# Reviewing a minibinder against bacterial cytidine deaminase

The binder covers a surface of bacterial cytidine deaminase made mostly of loops, where tyrosines and prolines lie among serines, charged side chains and exposed backbone groups. The 64-residue minibinder meets this surface with its second and third helices. Every structure and effect described here is a prediction, and none rests on a binding measurement.

Target sequence: MSLSQAEQQKLLDAARLAAKHAYAPYSKLPQGAALLTDSGEIFTGASAEFATYGGSISADIAALVNAMNAGKRKFKALCVQPFSYPSGVARQFFAEFGIALTVVAPLDATSENSQDDASKYRTIALKSLLPEHFGPANLEAADK

Starting binder: SIRERIREYYRDSEEAFEQFLVLYRLVRRMEPGVSVLEAIRRAAWAFRDRYGEGDPEEVLRFFS

Modelled complex:
């Protein structure tokens, strides 16, 4: 099912609100995430940065764990605000629950990150961020 | 340019280049008055914390 504009705006708003609870003293770039379940619930998370190597928790993973702790296992969409690409670990975690997961992303992440206008966002499938066929075609895309 | 310097540091990975550039630009937009070097430092911490790799000190040495 495609994500409606109303759902997209709700996710943007929820992720932005969640970012206010982030702990980001080193980067000073607090991030939040909103995760929409198939049943229409939204779970949020906020990034937590720690100086200890390997100890930080990204907002999207925090949102996933919150949803799972509430017994949820079926997800429709993920939004991180401000946007940055999910890590390889995060992509694999979400892939456990389906690679068709919709990711809300800006039209051009390198040029339009700071815009709050929902019309400047689009959806991409999680599978497009995974090397789902793990073959020469993936390497050809990287080679350009 | 700073974009070119970032590409040079991450020349072996288009994905890492784009990931870092996104973070760098977010820092610059959120606090326009910070120096380029300070924005690099903050982006390096965000990159480490989000992607679980890299060393902010090593990144800073390249851009210093």

Each mutant is built on and compared with the template, the best design so far. Edits always refer to the binder, and target residues are identified as such.

## 1. E15R/R25N/A46G

E15 forms a salt bridge with target R91, R25 hydrogen-bonds to the backbone of target T110, and A46 grazes target S27 and L29. Predicted binding is reduced, and no reliable complex emerges. Facing arginine with arginine, shortening a hydrogen-bond donor and putting glycine in a helix could each contribute.

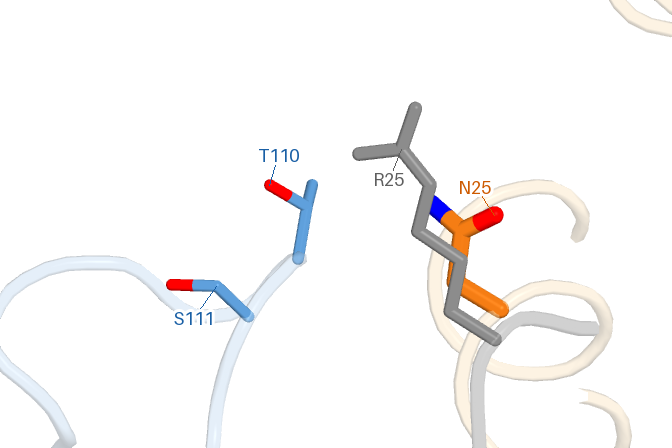
R25N beside target T110 and S111, with the old side chain gray, the new one orange and target residues blue. Throughout, dashed lines are the polar contacts of just the one model drawn; the discussion ignores those that don't recur across predictions.

## 2. E18Q/R42K

E18 lightly brushes target Y85 and T110, while R42 rests against target S27 and K28, close to the lysine's like charge. The mutant ranks lower, with an uncertain placement. Lysine keeps the positive charge but lacks arginine's broad, flat end, which may matter, although E18Q could also be responsible.

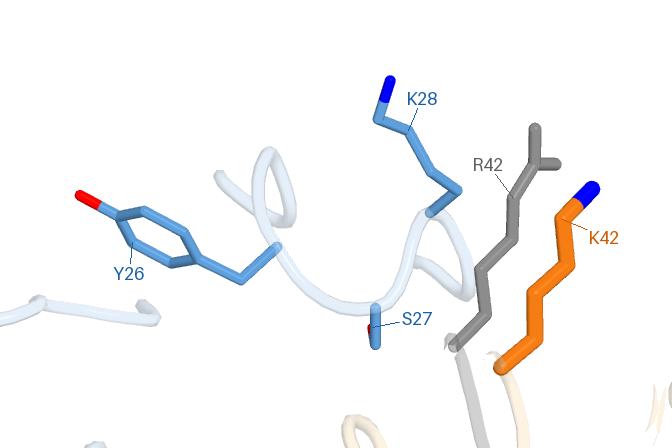
R42K with target Y26, S27 and K28.

## 3. A46D

A46, in helix 3, makes only glancing contact with target S27 and L29. Predicted binding is sharply reduced, and the binder finds no dependable position. Aspartate probably brings a charge into a confined space, near the acidic target E49.

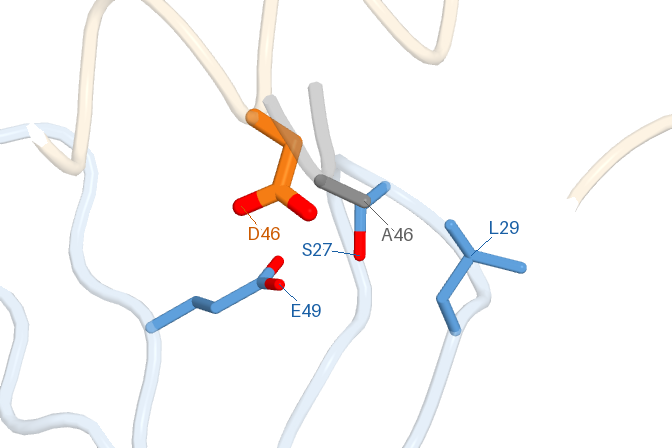
A46D with target S27, L29 and E49.

## 4. L26H

L26, in helix 2, lies against target L29 and P82. Predicted binding is improved, so L26H joins the template. Histidine keeps those contacts and adds a hydrogen bond to the backbone of target F83, while binder R29 gains one to the backbone of target S111. The ring seems to suit a site that combines nonpolar side chains with an available backbone group.

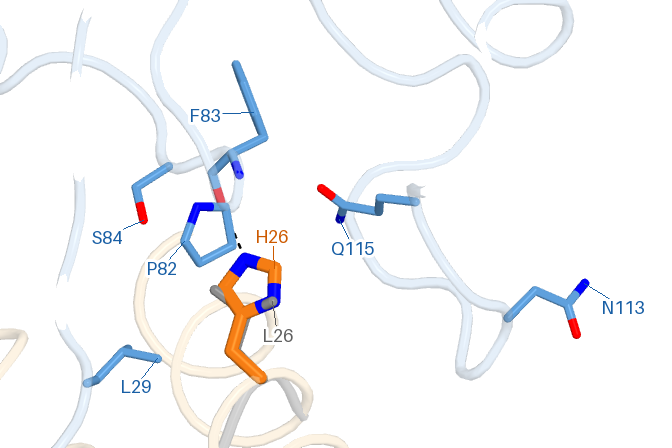
L26H among target L29, P82, F83 and S84.

## 5. R42K/E53V

R42 leans on target S27 and K28, and the binder's loop residue E53 has no lasting contact. This pair ranks far lower and yields no trustworthy complex. R42K is shared with mutant 2, which casts suspicion on the lysine without isolating it.

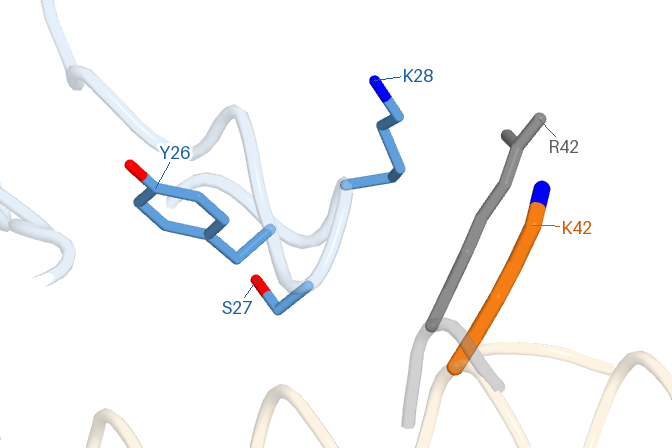
R42K beside target Y26, S27 and K28.

## 6. E53F

The edit puts an aromatic ring in place of E53, which has no persistent partner on the target. Predicted binding is essentially unchanged, and the template stays. Phenylalanine only skims target Y53, suggesting that this position is peripheral and its charge dispensable.

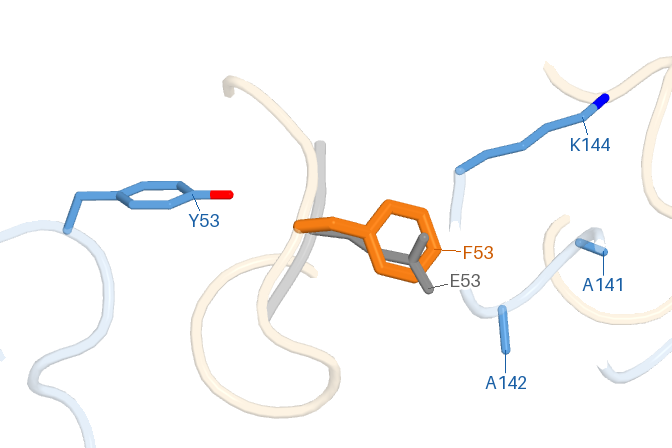
E53F with target Y53, A141, A142 and K144.

## 7. E15Y/R42Q/G54V

E15 pairs with target R91, R42 contacts target S27 and K28, and G54, in a binder loop, grazes target Y53. The result ranks much lower. Y15 hydrogen-bonds to target R91 and the P86 backbone and reaches target F134, while Q42 and V54 keep their predecessors' contacts. The added contacts do not explain the drop; the lost salt bridge or a loop strained by valine might.

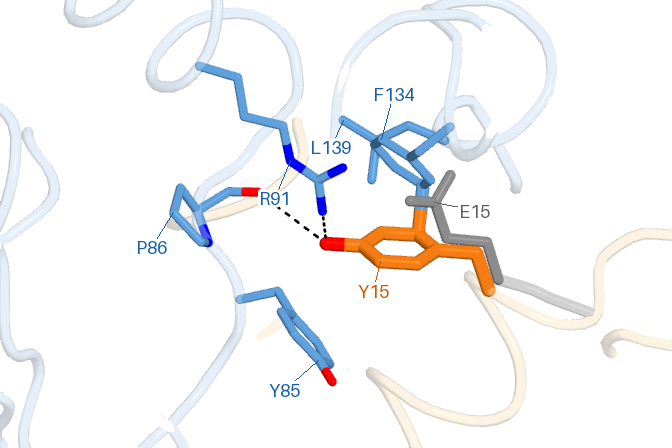
E15Y among target P86, R91 and F134.

## 8. Q19M/R48N

Q19 sits against target Y85, and R48 hydrogen-bonds to the backbone of target A51 while lying along target Y53. Predicted binding is greatly reduced. Methionine preserves the contact at 19, but N48 loses the hydrogen bond and scarcely meets the tyrosine. Asparagine's shorter reach is the likelier cause.

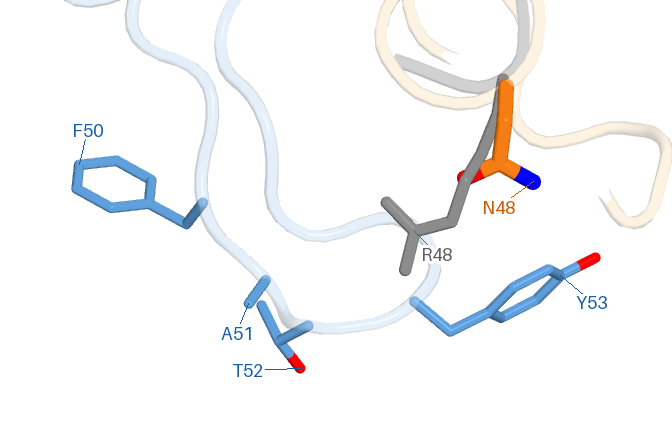
R48N with target A51, T52 and Y53.

## 9. Y51Q

Y51, in helix 3, contacts target Y85 and S87 and hydrogen-bonds to the Y85 backbone. With glutamine here, the design ranks lower. The hydrogen bond and the serine contact survive, but packing against target Y85 disappears, and binder R50 shifts toward target Q31. The ring apparently supplies support that a hydrogen bond alone cannot.

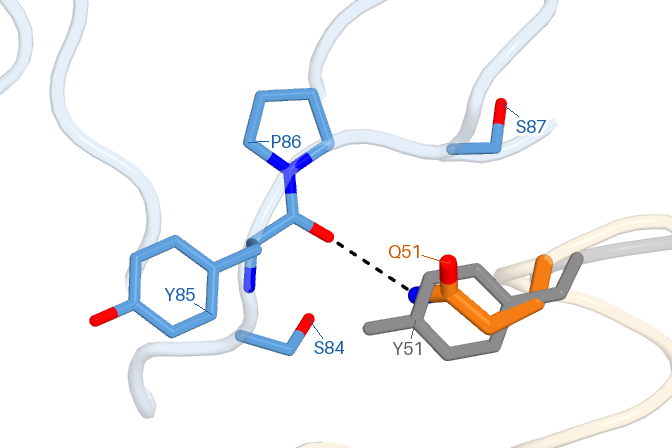
Y51Q beside target Y85, P86 and S87.

## 10. E15A/M30H/R50Y

E15 pairs with target R91, and M30 touches target P30. R50 forms a salt bridge with target D60 and hydrogen-bonds to the backbone of target S84 and Y85. Predicted binding is heavily reduced, with no credible docking. Both salt bridges are removed, and a rigid tyrosine may fit poorly at 50, but the effects cannot be separated.

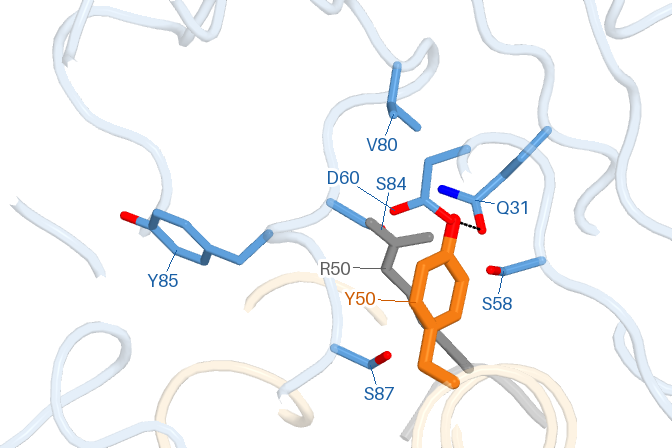
R50Y among target D60, S84 and Y85.

## 11. E18I/V22I/R50Q

E18 brushes target Y85 and T110, V22 contacts target A109 and T110, and R50 bridges to target D60. The mutant ranks higher, and all three edits are carried forward. I18 grazes target Y85, I22 nestles against target Y85 and A109, and Q50 hydrogen-bonds to target S84 and the Y85 backbone. Added nonpolar surface and a neutral polar residue at 50 plausibly suit these sites. No edit can be credited alone, but this combination does without the salt bridge.

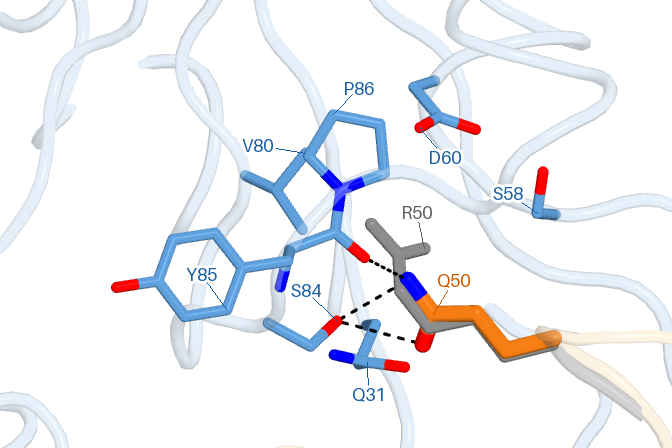
R50Q with target D60, S84 and Y85.

## 12. R29H

R29, in helix 2, now touches target S111 and hydrogen-bonds to the backbone of target E112. The substitution ranks far lower and leaves the binding mode unresolved. Histidine is shorter and mostly neutral, so it probably cannot engage this loop as arginine does.

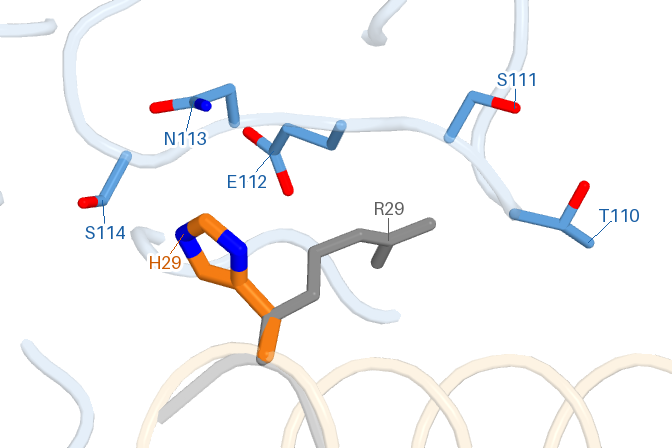
R29H laid onto the template's pose, near target S111, E112 and N113.

## 13. R42A

R42 lies across target S27 and K28, despite the like charge. Predicted binding is reduced by the truncation. Alanine reaches only the serine, and a hydrogen bond between the binder's G52 backbone and target Y53 also goes. Arginine's contact seems to outweigh any repulsion, consistent with the lower ranks of the mutants carrying lysine or glutamine here.

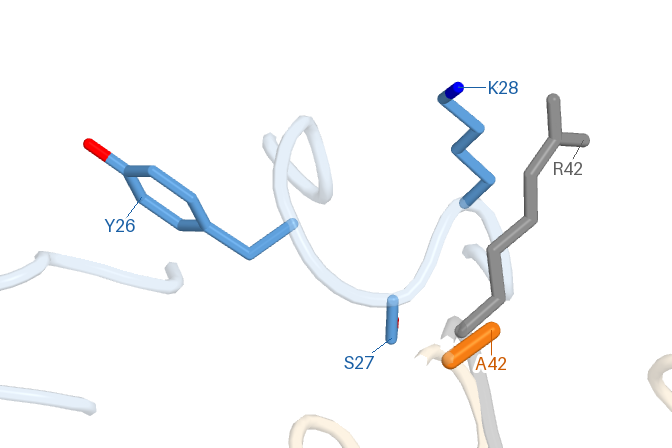
R42A with target Y26, S27 and K28.

## 14. M30W/A46H

M30 rests on target L29 and P30, and A46 just meets target S27 and L29. Together these larger residues rank much lower. W30 keeps only the proline contact, while H46 presses against target S27 and L29 and hydrogen-bonds to target Q31. Binder R48 loses its hydrogen bonds to the backbone of target F50 and A51, suggesting that the extra bulk displaces helix 3.

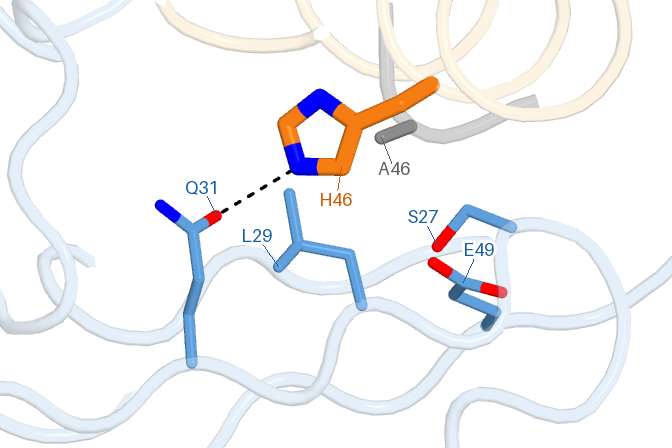
A46H among target S27, L29 and Q31.

## 15. I22Y

I22, in helix 2, fits against target Y85 and A109. Tyrosine leaves predicted binding severely reduced, without a convincing complex. A space that accommodates valine or isoleucine is probably too tight for a long aromatic side chain.

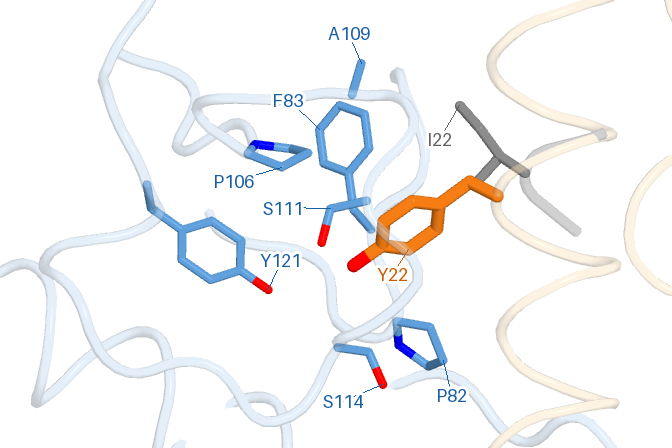
I22Y with target P82, F83 and A109.

## 16. L21G/L23V

L21 contacts target T110, and L23 lightly touches target L29, Q31 and S84. The pair ranks far below the template. G21 has no stable contact, and V23 brushes only the leucine. Both edits remove nonpolar surface and are less favorable in a helix, so either could weaken helix 2 and its fit.

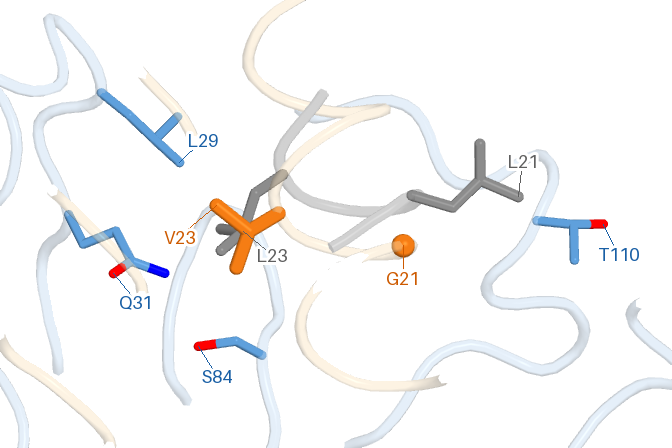
L21G/L23V with target L29, Q31, S84 and T110.

## 17. L23M/D49N

L23 skims target L29, Q31 and S84. Binder D49 hydrogen-bonds to target S56 but sits against the like-charged target E49. Predicted binding is improved, and the template takes both edits. M23 makes the same light contacts, whereas N49 hydrogen-bonds to both target E49 and S56. Exchanging repulsion for a hydrogen bond is the likeliest reason, though methionine may contribute.

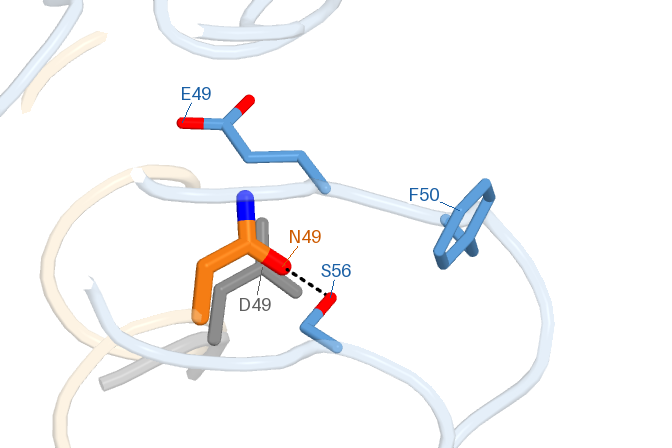
D49N beside target E49, F50 and S56.

## 18. M30Y

M30, in helix 2, currently touches target L29. The mutant ranks about level with the template, which is retained. Tyrosine contacts both target L29 and P30, so there appears to be room for a ring but little to gain from it.

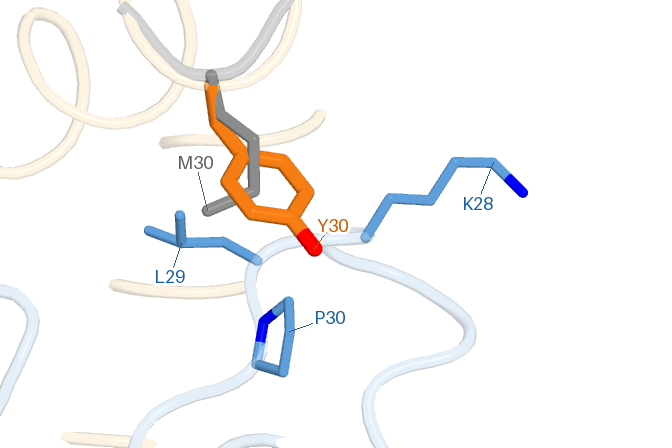
M30Y with target K28, L29 and P30.

## 19. I22V/R29M/N49F

I22 contacts target F83, Y85 and A109, R29 hydrogen-bonds to the backbone of target N113, and N49 bonds to target E49 and S56. Predicted binding is drastically reduced. V22 keeps only the alanine contact, M29 has no steady partner, and F49 lies against target Y26, E49 and S56 without hydrogen bonds. Binder H26 also loses its hold on target F83. Several losses probably add up.

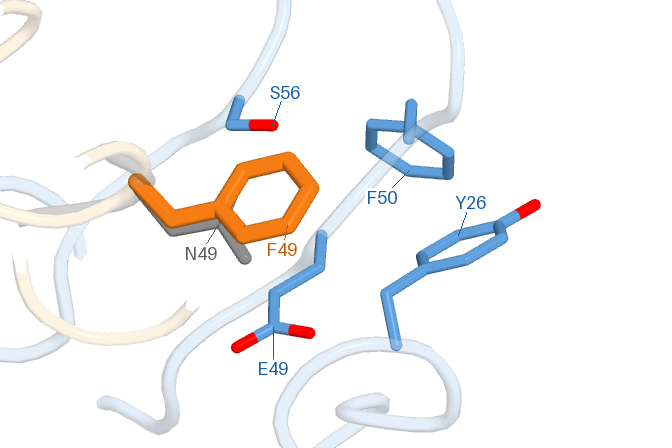
N49F among target Y26, E49 and S56.

## What this target asks of a binder

The best design is mutant 17, which carries E18I/V22I/L23M/L26H/D49N/R50Q. It ranks far higher than the starting binder, and its interface is predicted with confidence.

Final binder: SIRERIREYYRDSEEAFIQFLIMYRHVRRMEPGVSVLEAIRRAAWAFRNQYGEGDPEEVLRFFS

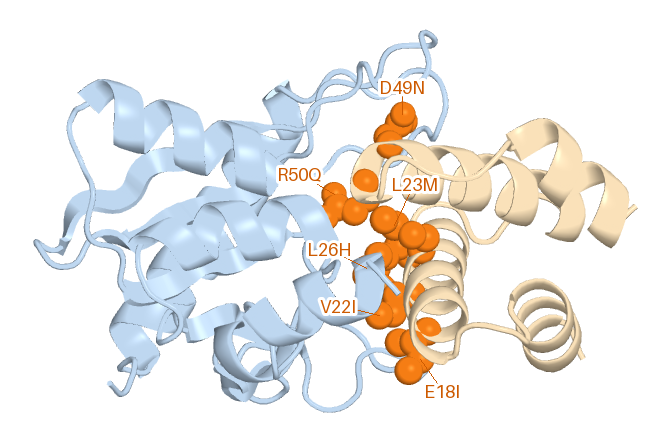
The final complex, with the target pale blue, the binder pale orange and side chains that differ from the start as orange spheres.

On helix 2, the predictions favor a medium-sized nonpolar residue at 22, against target F83, Y85 and A109, with I18 and L21 covering target T110. Histidine at 26 combines packing with a hydrogen bond to the target F83 backbone. R25 and R29 supply long donors for the target loop from T110 to N113, and E15 complements target R91, although 15 and 25 are only tested alongside other edits.

On helix 3, they favor neutral amides facing the target's acids: N49 at target E49 and S56, and Q50, which in the final model hydrogen-bonds to target D60 and the Y85 backbone. Both arrive with other edits, so their individual shares are uncertain. Arginine is preferred at 42 and probably at 48, along with tyrosine at 51 and alanine at 46. W45 covers target Y26, S27 and A51 but is never varied.

The predictions argue against acid close to target E49, a large ring at 22, glycine in the contacting helices and shortening the interface arginines at 29 and 42. Aromatic residues at 30 and 53 can be tolerated, but their extra contacts bring no predicted gain.